The nanobody covered a mostly helical surface of a bacterial response regulatory domain-containing protein, where a patch of leucines and a valine lay within a largely acidic rim. The structures and effects described here all came from computation, and none was checked at the bench.

Target sequence: MGERIGERIKVLLVEDDGDSRELLAELLELDFEVITAADGVAGLRAFEDDHPDVVVTDESLPGMCGTALAQEVKSRQPKAGVVLVSGYSNVDSGYCDVVLRKPIDVERLSAVVGSLGEAARH

Starting nanobody: EVQLVESGGGLVQPGGSLTLSCAASGFTLNKYFTAWYRQAPGKKRELVAGIFASGRKAYMDSVKGRFTISRDNAKNSVYLQMNSLRAEDTAVYYCAAVTEGPRLGFYWGQGTLVTVSS

Predicted structure:
């Protein structure tokens, strides 16, 4: 049996607001292994270094925005899950698996991350 | 205007008890995730206890069995009952909520200091 039972889904959280990043990371750590980045460039580097199963990114990031980050992530690992968090209703991103509206429904976020993380491991 | 106002902090002896209160205005608490976080000097802020819109509760391991989070919808308030307090529980305690607003959906108050000392 080669399956790893009980290994936690690894999530990269990319959010430029320090308070939101810290609080959301602590919440997600209830169920997941969480790594964080403060901008899209740092997020892409963390993705390349740590190989998370799912990336959760805010749309509005300094420098490389969340949709650009999603594109870079999918080009490197098409199976990685990408969740975009946005305050806007009309975000068009073909590289994101799920778009969640602010304010974040944290129960739905956790469920989506879990589902995408399981899928990423196939 | 969204506000979260913490109260009930103070000086307490080890083994003692304290109840923290958080009164919310400008939004309805029970529609959102609400939590108590704490920060001790020189340490990162950590989640202590949370209560989801569904009513489900979560606790950090070190406080399970000693702390209880609860919500009173009529008073639009959340509480943290802290029992069997230890020196390591000394921290500023913050009430936080994920809700609608101009920030990224997180609001928190100015905190209330809990000191556990002989």
């Amino acid at each position: 049996m080669g399956e790893r039972i009980g290994e936690r889904i690894k999530v990269l959280l990319v959010e430029d607001d320090g308070d939101s990043r810290e609080l959301l990371a602590e919440l997600l750590e209830l169920d997941f292994e969480v790594i964080t980045a403060a901008d899209g460039v740092a997020g892409l580097r963390a993705f390349e270094d740590d190989h998370p199963d799912v990336v959760v990114t805010d749309e509005s990031l300094p420098g490389m925005c969340g949709t650009a980050l999603a594109q870079e992530v999918k080009s490197r690992q098409p199976k990685a899950g990408v969740v975009l968090v946005s305050g806007y209703s009309n975000v068009d991103s073909g590289y994101c698996d799920v778009v969640l509206r602010k304010p974040i429904d944290v129960e739905r976020l956790s469920a989506v991350v879990g589902s995408l993380g399981e899928a990423a491991r196939h | 205007e969204v506000q979260l106002v913490e109260s009930g902090g103070g000086l307490v002896q080890p083994g003692g008890s304290l109840t923290l209160s958080c009164a919310a205005s400008g939004f309805t608490l029970n529609k959102y995730f609400t939590a108590w976080y704490r920060q001790a000097p020189g340490k990162k802020r950590e989640l202590v206890a949370g209560i989801f819109a569904s009513g489900r509760k979560a606790y950090m391991d070190s406080v399970k069995g000693r702390f209880t989070i609860s919500r009173d919808n009529a008073k639009n308030s959340v509480y943290l009952q802290m029992n069997s307090l230890r020196a390591e529980d000394t921290a500023v305690y913050y009430c936080a909520a994920v809700t609608e607003g101009p920030r990224l959906g997180f609001y928190w108050g100015q905190g209330t200091l809990v000191t556990v000392s002989s």

Numbering is sequential along each chain and follows no antibody scheme. At the start, binder Phe33, Tyr37, Leu47, Phe106 and Trp108 together covered target Leu23, Leu24, Leu27, Leu30 and Val106. In the binder's CDR2 loop, Phe52, Ser54 and Arg56 gathered around target Glu107, while Leu104 in CDR3 lay against target Glu15, Asp17 and Ser20. All edits were made in the binder.

## Design 1: positions 52 and 103

Changing phenylalanine 52 to tyrosine and arginine 103 to lysine was predicted to improve binding. Tyr52 kept the old ring's packing against target Val106 and Glu107. Arg103 had lacked a steady partner, whereas the lysine lay along target Glu15 and Asp17, formed a salt bridge with Asp16, and hydrogen-bonded to Ser60 and Lys102. A positive charge suits that acidic patch, although neither edit was tested alone. Both were carried forward.

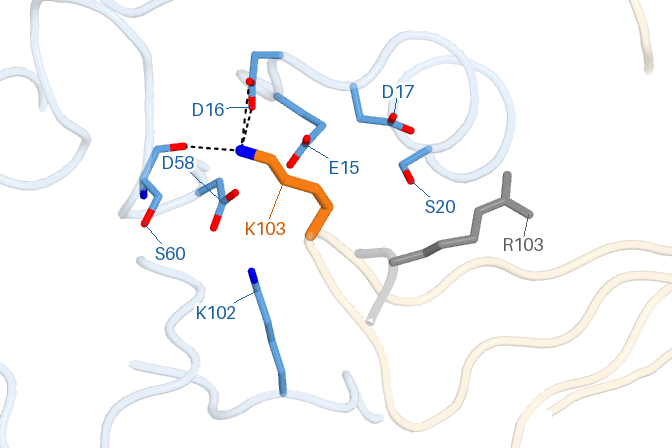
Arginine 103 to lysine near target Glu15, Asp16 and Asp17, with the old binder laid onto the new pose (old side chain gray, new orange, target residues blue). Only one of the repeated predictions is pictured each time, with dashes for its possible hydrogen bonds; the text goes by what most predictions agree on, which may be fewer bonds.

## Design 2: positions 33 and 54

Phenylalanine 33 to leucine, with serine 54 to asparagine, was predicted to impair binding severely. The ring had spanned target Leu27 and Val106, and the serine had hydrogen-bonded to target Glu107. The variant could not be placed reliably, so a loss of aromatic coverage or hydrogen-bond geometry was only an inference. Neither edit was kept.

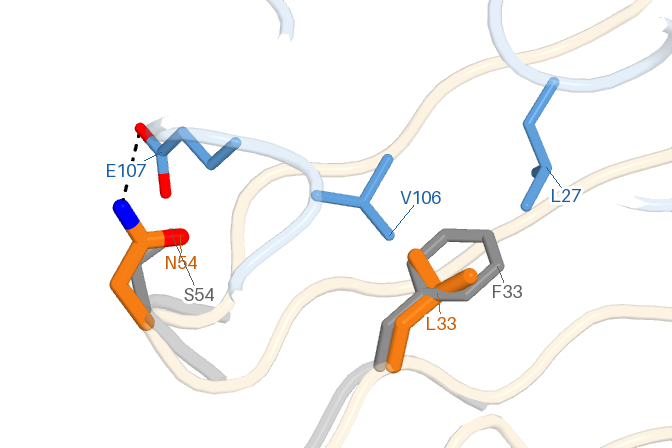
Phenylalanine 33 to leucine and serine 54 to asparagine, with target Leu27, Val106 and Glu107.

## Design 3: positions 52 and 100

Tyrosine 52 to tryptophan and glutamate 100 to leucine were predicted to weaken binding greatly, and were dropped. The tyrosine had rested on target Val106 and Glu107, and the glutamate on target Pro103. No dependable complex emerged to show whether the larger ring, the lost charge or their combination was responsible.

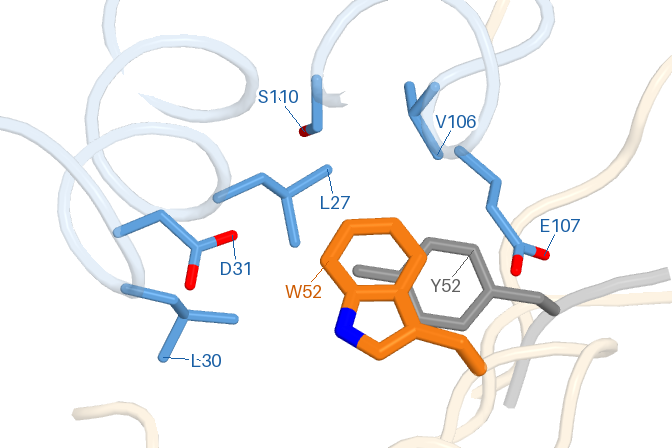
Tyrosine 52 to tryptophan beside target Val106 and Glu107.

## Design 4: positions 52, 54, 104 and 106

Together, tyrosine 52 to asparagine, serine 54 to glycine, leucine 104 to tryptophan and phenylalanine 106 to glycine were predicted to impair binding sharply. The edits removed a hydroxyl that had bonded to target Glu107 and rings that had covered target Val106, Leu23 and Leu24, while adding bulk near target Ser20. Losing so much packing plausibly explained the uncertain pose, and design 1 stayed.

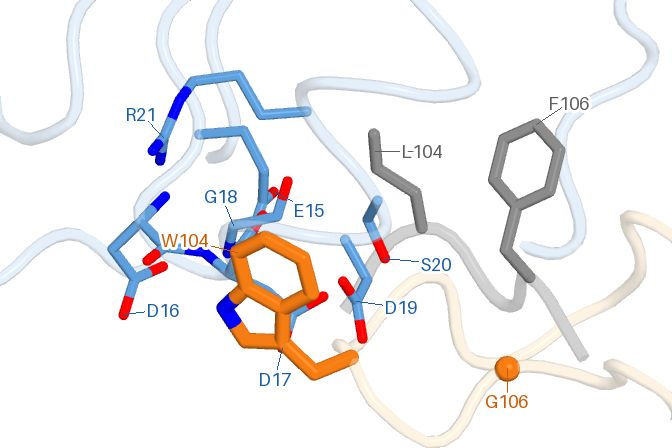
Leucine 104 to tryptophan and phenylalanine 106 to glycine near target Asp17 and Ser20, with the variant laid onto the earlier pose.

## Design 5: positions 56 and 103

Arginine 56 to tryptophan, paired with lysine 103 to asparagine, was predicted to weaken binding. Trp56 only grazed target Glu107, where arginine had made a salt bridge. Asn103 still touched target Asp17 but lost the bridge to Asp16 and the lysine's hydrogen bonds. New packing on target Val85 and Ile104 apparently could not compensate for removing positive charge from the acidic rim, and the pair was discarded.

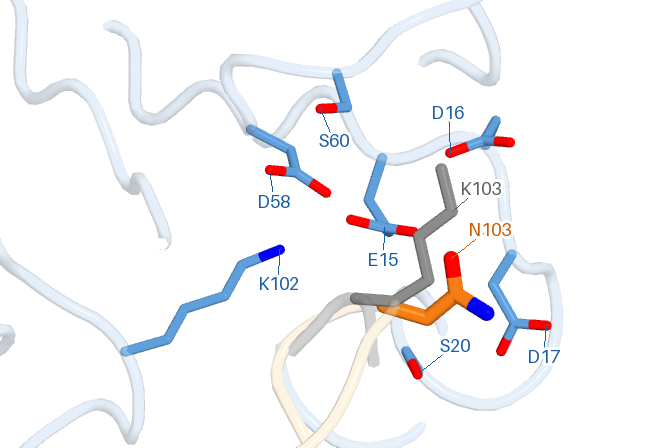
Lysine 103 to asparagine among target Glu15, Asp16 and Asp17.

## Design 6: positions 100, 104, 105 and 106

In CDR3, glutamate 100 to serine, leucine 104 to isoleucine, glycine 105 to serine and phenylalanine 106 to leucine were predicted to strengthen binding, giving the best design so far. Binder Ile104 settled on target Ser20, Leu23 and Leu24. Binder Leu106 kept only Leu23 among the ring's former partners, Ser105 brushed that same leucine, and Ser100 let go of target Pro103.

The whole pose shifted. Binder Phe33 reached target Leu30, binder Tyr37 moved its hydrogen bond from the target's Leu23 backbone to Glu26, and target Glu107 gained a backbone hydrogen bond from binder Ser54 while losing its bridge to Arg56. The benefit may have come from this reseating as much as from any one side chain.

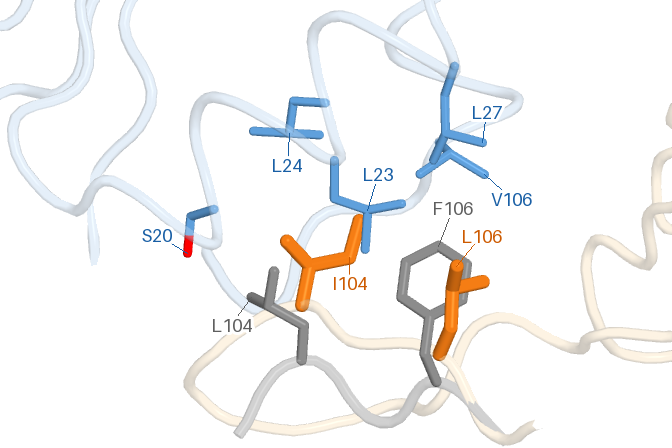
Leucine 104 to isoleucine and phenylalanine 106 to leucine over target Ser20, Leu23 and Leu24, with the old binder laid onto the new pose.

## Design 7: positions 58 and 103

Taking alanine 58 to valine and lysine 103 to arginine was predicted to impair binding, so design 6 stood. The lysine had by now bridged target Asp17 and Asp19; arginine bridged Glu15 and Asp17 but approached the like charge of target Lys102. Val58 still touched target Leu30, yet binder Phe33 and Met60 lost that contact, suggesting that the branched side chain propped the surfaces apart.

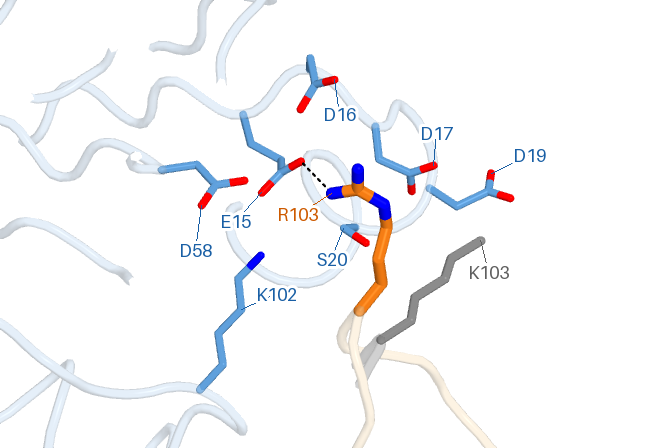
Lysine 103 to arginine near target Glu15, Asp17 and Lys102.

## Design 8: positions 56 and 106

Arginine 56 to glycine and leucine 106 to valine were predicted to weaken binding and were not retained. In the shifted pose the arginine had paired with target Asp31, which glycine could not do. The new valine stayed on target Leu23, but packing on target Leu30 thinned and binder Ser54 lost its backbone bond to Glu107. The arginine may have helped hold CDR2 in place.

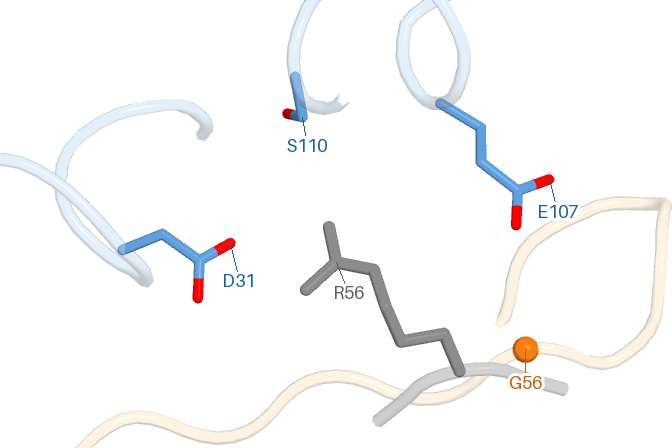
Arginine 56 to glycine, with target Asp31, Glu107 and Ser110.

## Design 9: positions 104 and 106

Isoleucine 104 to valine, alongside leucine 106 to tyrosine, was predicted to impair binding greatly. The valine contacted target Ser20, Leu24 and Ile104 but no longer Leu23, on which the tyrosine sat. Binder Leu47 also left target Leu27, and binder Lys103 lost target Asp19. The existing aliphatic pair seemed to fit this helix better, and it remained.

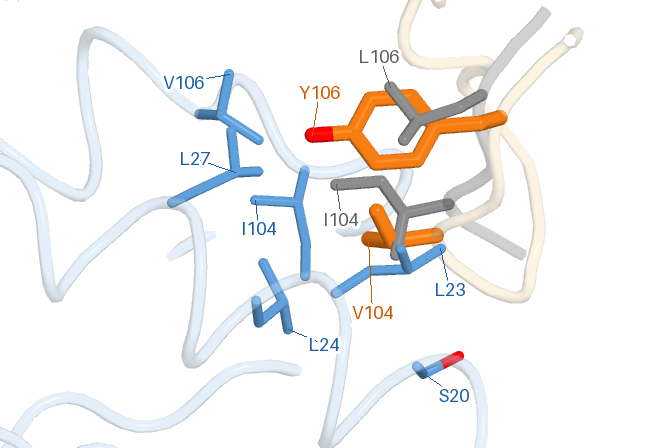
Isoleucine 104 to valine and leucine 106 to tyrosine against target Ser20, Leu23 and Leu24.

## Design 10: positions 52, 53, 58 and 105

Tyrosine 52 to tryptophan, alanine 53 to proline, alanine 58 to glycine and serine 105 to glutamine were predicted to leave binding essentially unchanged. Trp52 preserved the packing on target Val106 and Glu107, so a larger ring could fit here. Proline, lacking an amide hydrogen, lost alanine's backbone bond to Glu107, while Gly58 and Gln105 made only glancing contact. Gains and losses elsewhere apparently balanced, and design 6 remained the best design so far.

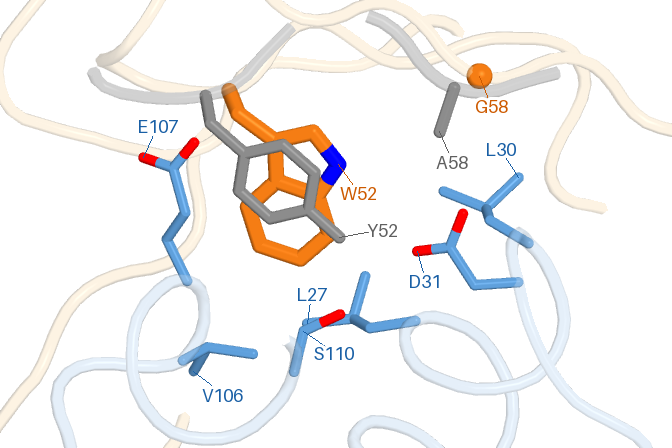
Tyrosine 52 to tryptophan and alanine 58 to glycine near target Leu30, Val106 and Glu107.

## Design 11: positions 57 and 58

Lysine 57 to threonine and alanine 58 to glycine were predicted to improve binding, and both were adopted. Neither residue at 57 held the target steadily, and glycine touched target Leu30 less than alanine had. The gains lay in the framework, where binder Met60 met target Glu29 and binder Asp61 formed a salt bridge with target Arg8. Perhaps the edits let this stretch settle closer, though glycine had brought no net gain in design 10's combination.

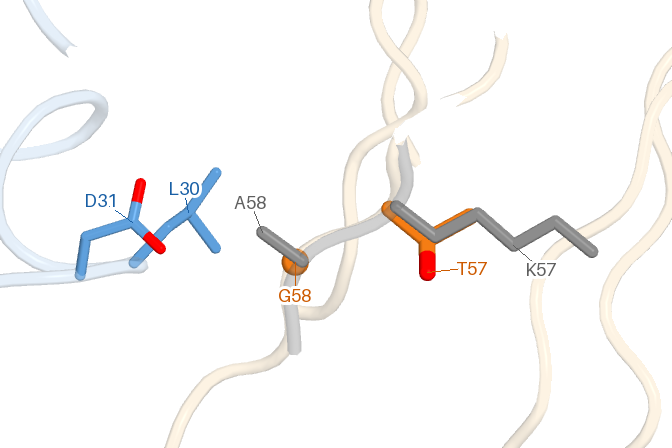
Alanine 58 to glycine and lysine 57 to threonine beside target Leu30 and Asp31.

## Design 12: positions 52, 58, 104 and 106

Returning tyrosine 52 to phenylalanine, glycine 58 to alanine, isoleucine 104 to leucine and leucine 106 to phenylalanine was predicted to weaken binding drastically. These conservative edits touched the contacts with target Leu23, Leu30 and Val106 at once, and no convincing pose resulted. Each residue had been accommodated in the starting design, suggesting that fit depended on its neighbors. Design 11 stayed.

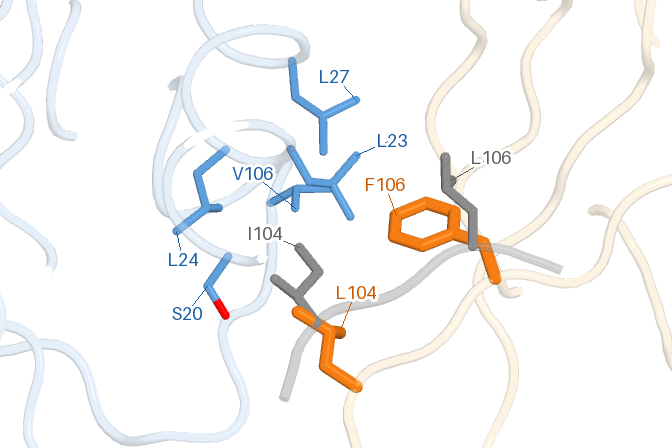
Isoleucine 104 to leucine and leucine 106 to phenylalanine near target Leu23 and Leu24, with the variant laid onto the earlier pose.

## Design 13: positions 50, 52, 54 and 105

Glycine 50 to leucine, tyrosine 52 to phenylalanine, serine 54 to threonine and serine 105 to methionine were predicted to impair binding severely, and were set aside. Gly50 had skimmed target Leu30, so leucine may have lacked room, and threonine's methyl could have disturbed the bonds to target Glu107. The placement was too uncertain to confirm either idea.

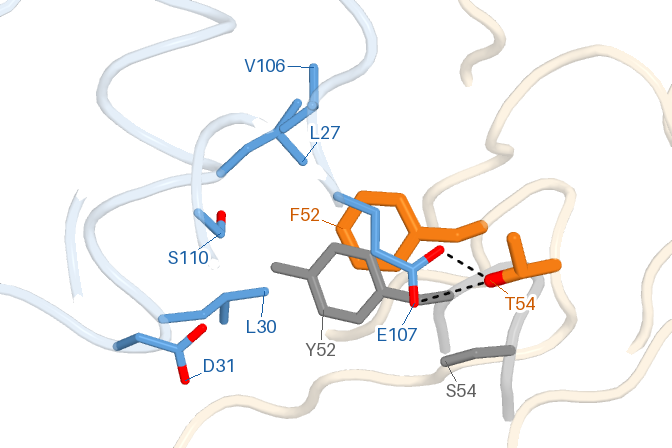
Tyrosine 52 to phenylalanine and serine 54 to threonine by target Val106 and Glu107.

## Design 14: positions 52 and 103

Switching tyrosine 52 to arginine and lysine 103 to histidine was predicted to weaken binding greatly. Arg52 gained a salt bridge with target Asp31 but abandoned Val106. Histidine, usually uncharged, hydrogen-bonded to target Ser20 but lost the bridge to Asp17, and the links to target Ser110 and Arg8 also disappeared. The new polar contacts seemed a poor exchange, and neither edit survived.

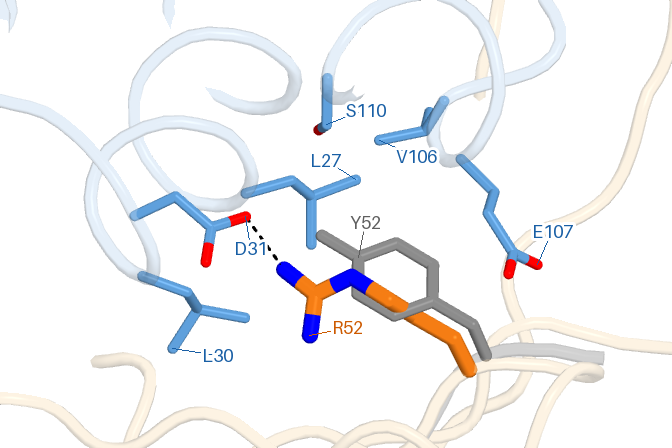
Tyrosine 52 to arginine, with target Asp31, Val106 and Glu107.

## Design 15: positions 54 and 59

Serine 54 to histidine, with tyrosine 59 to tryptophan, was predicted to impair binding sharply. His54 kept the backbone bond to target Glu107 but lost the side-chain one, while Trp59, like the tyrosine, hardly reached target Leu30. Binder Asp61 also parted from target Arg8. Those polar losses probably contributed, and the edits were dropped.

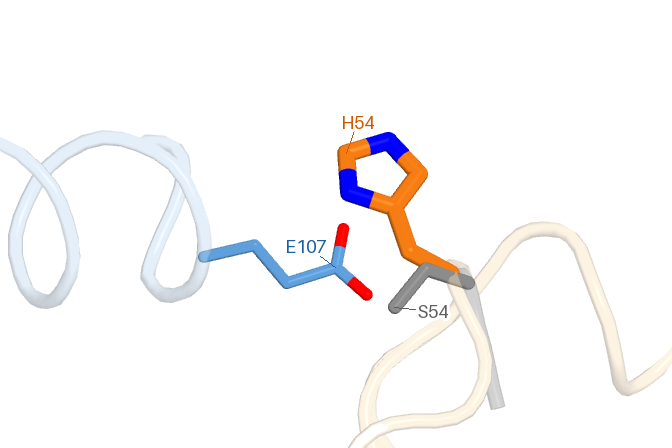
Serine 54 to histidine beside target Glu107.

## Design 16: positions 50, 54, 56 and 106

Combining glycine 50 to leucine, serine 54 to arginine, arginine 56 to lysine and leucine 106 to phenylalanine was predicted to weaken binding severely. Ser54 had held target Glu107, and Arg56 had engaged target Asp31 and Ser110. As in design 13, a variant carrying Leu50 found no trustworthy pose, which hinted at crowding without isolating it. None of these edits was kept.

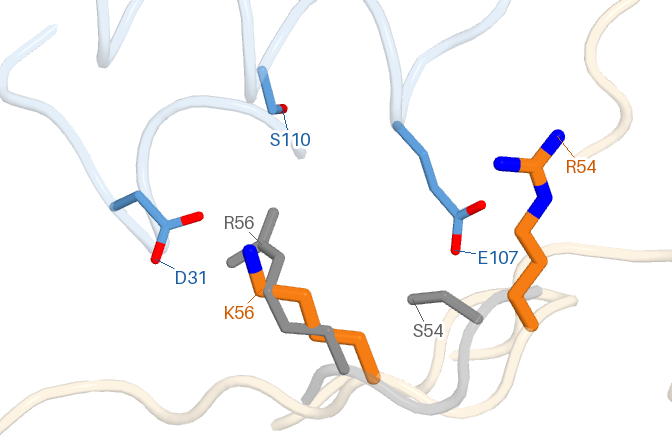
Arginine 56 to lysine and serine 54 to arginine near target Asp31, Glu107 and Ser110.

## What the predictions favored

Design 11 was the best overall, combining the edits of designs 1, 6 and 11. Together they were predicted to strengthen binding greatly over the start, with a confidently modelled interface.

Final nanobody: EVQLVESGGGLVQPGGSLTLSCAASGFTLNKYFTAWYRQAPGKKRELVAGIYASGRTGYMDSVKGRFTISRDNAKNSVYLQMNSLRAEDTAVYYCAAVTSGPKISLYWGQGTLVTVSS

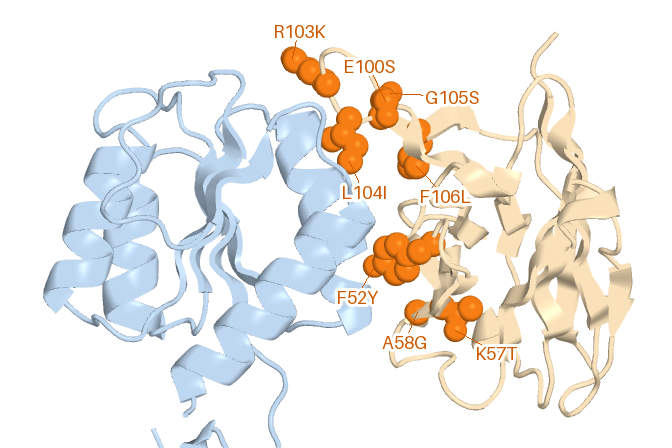
The final complex, with the target pale blue, the binder pale orange and side chains that differ from the start as orange spheres.

The predictions favored a closely fitted hydrophobic center. Aromatic binder residues at 33 and 52 covered target Leu27, Leu30 and Val106, while aliphatic binder Ile104 and Leu106 suited the helix around target Leu23. Framework Leu47 and Met60 closed around target Leu30, with binder glycines at 50 and 58 apparently leaving room.

At the rim, they favored a small hydrogen-bonding side chain, binder Ser54, for target Glu107, and positive binder Arg56 and Lys103 for target Asp31 and Asp17. Framework Tyr37 and Asp61 supplied partners for target Glu26 and Arg8. Since edits always came in groups, the cautions remained inferences: avoid bulk at binder positions 50, 54 and 58, loss of the rings at 33 and 52, and removal of the charges at 56 and 103.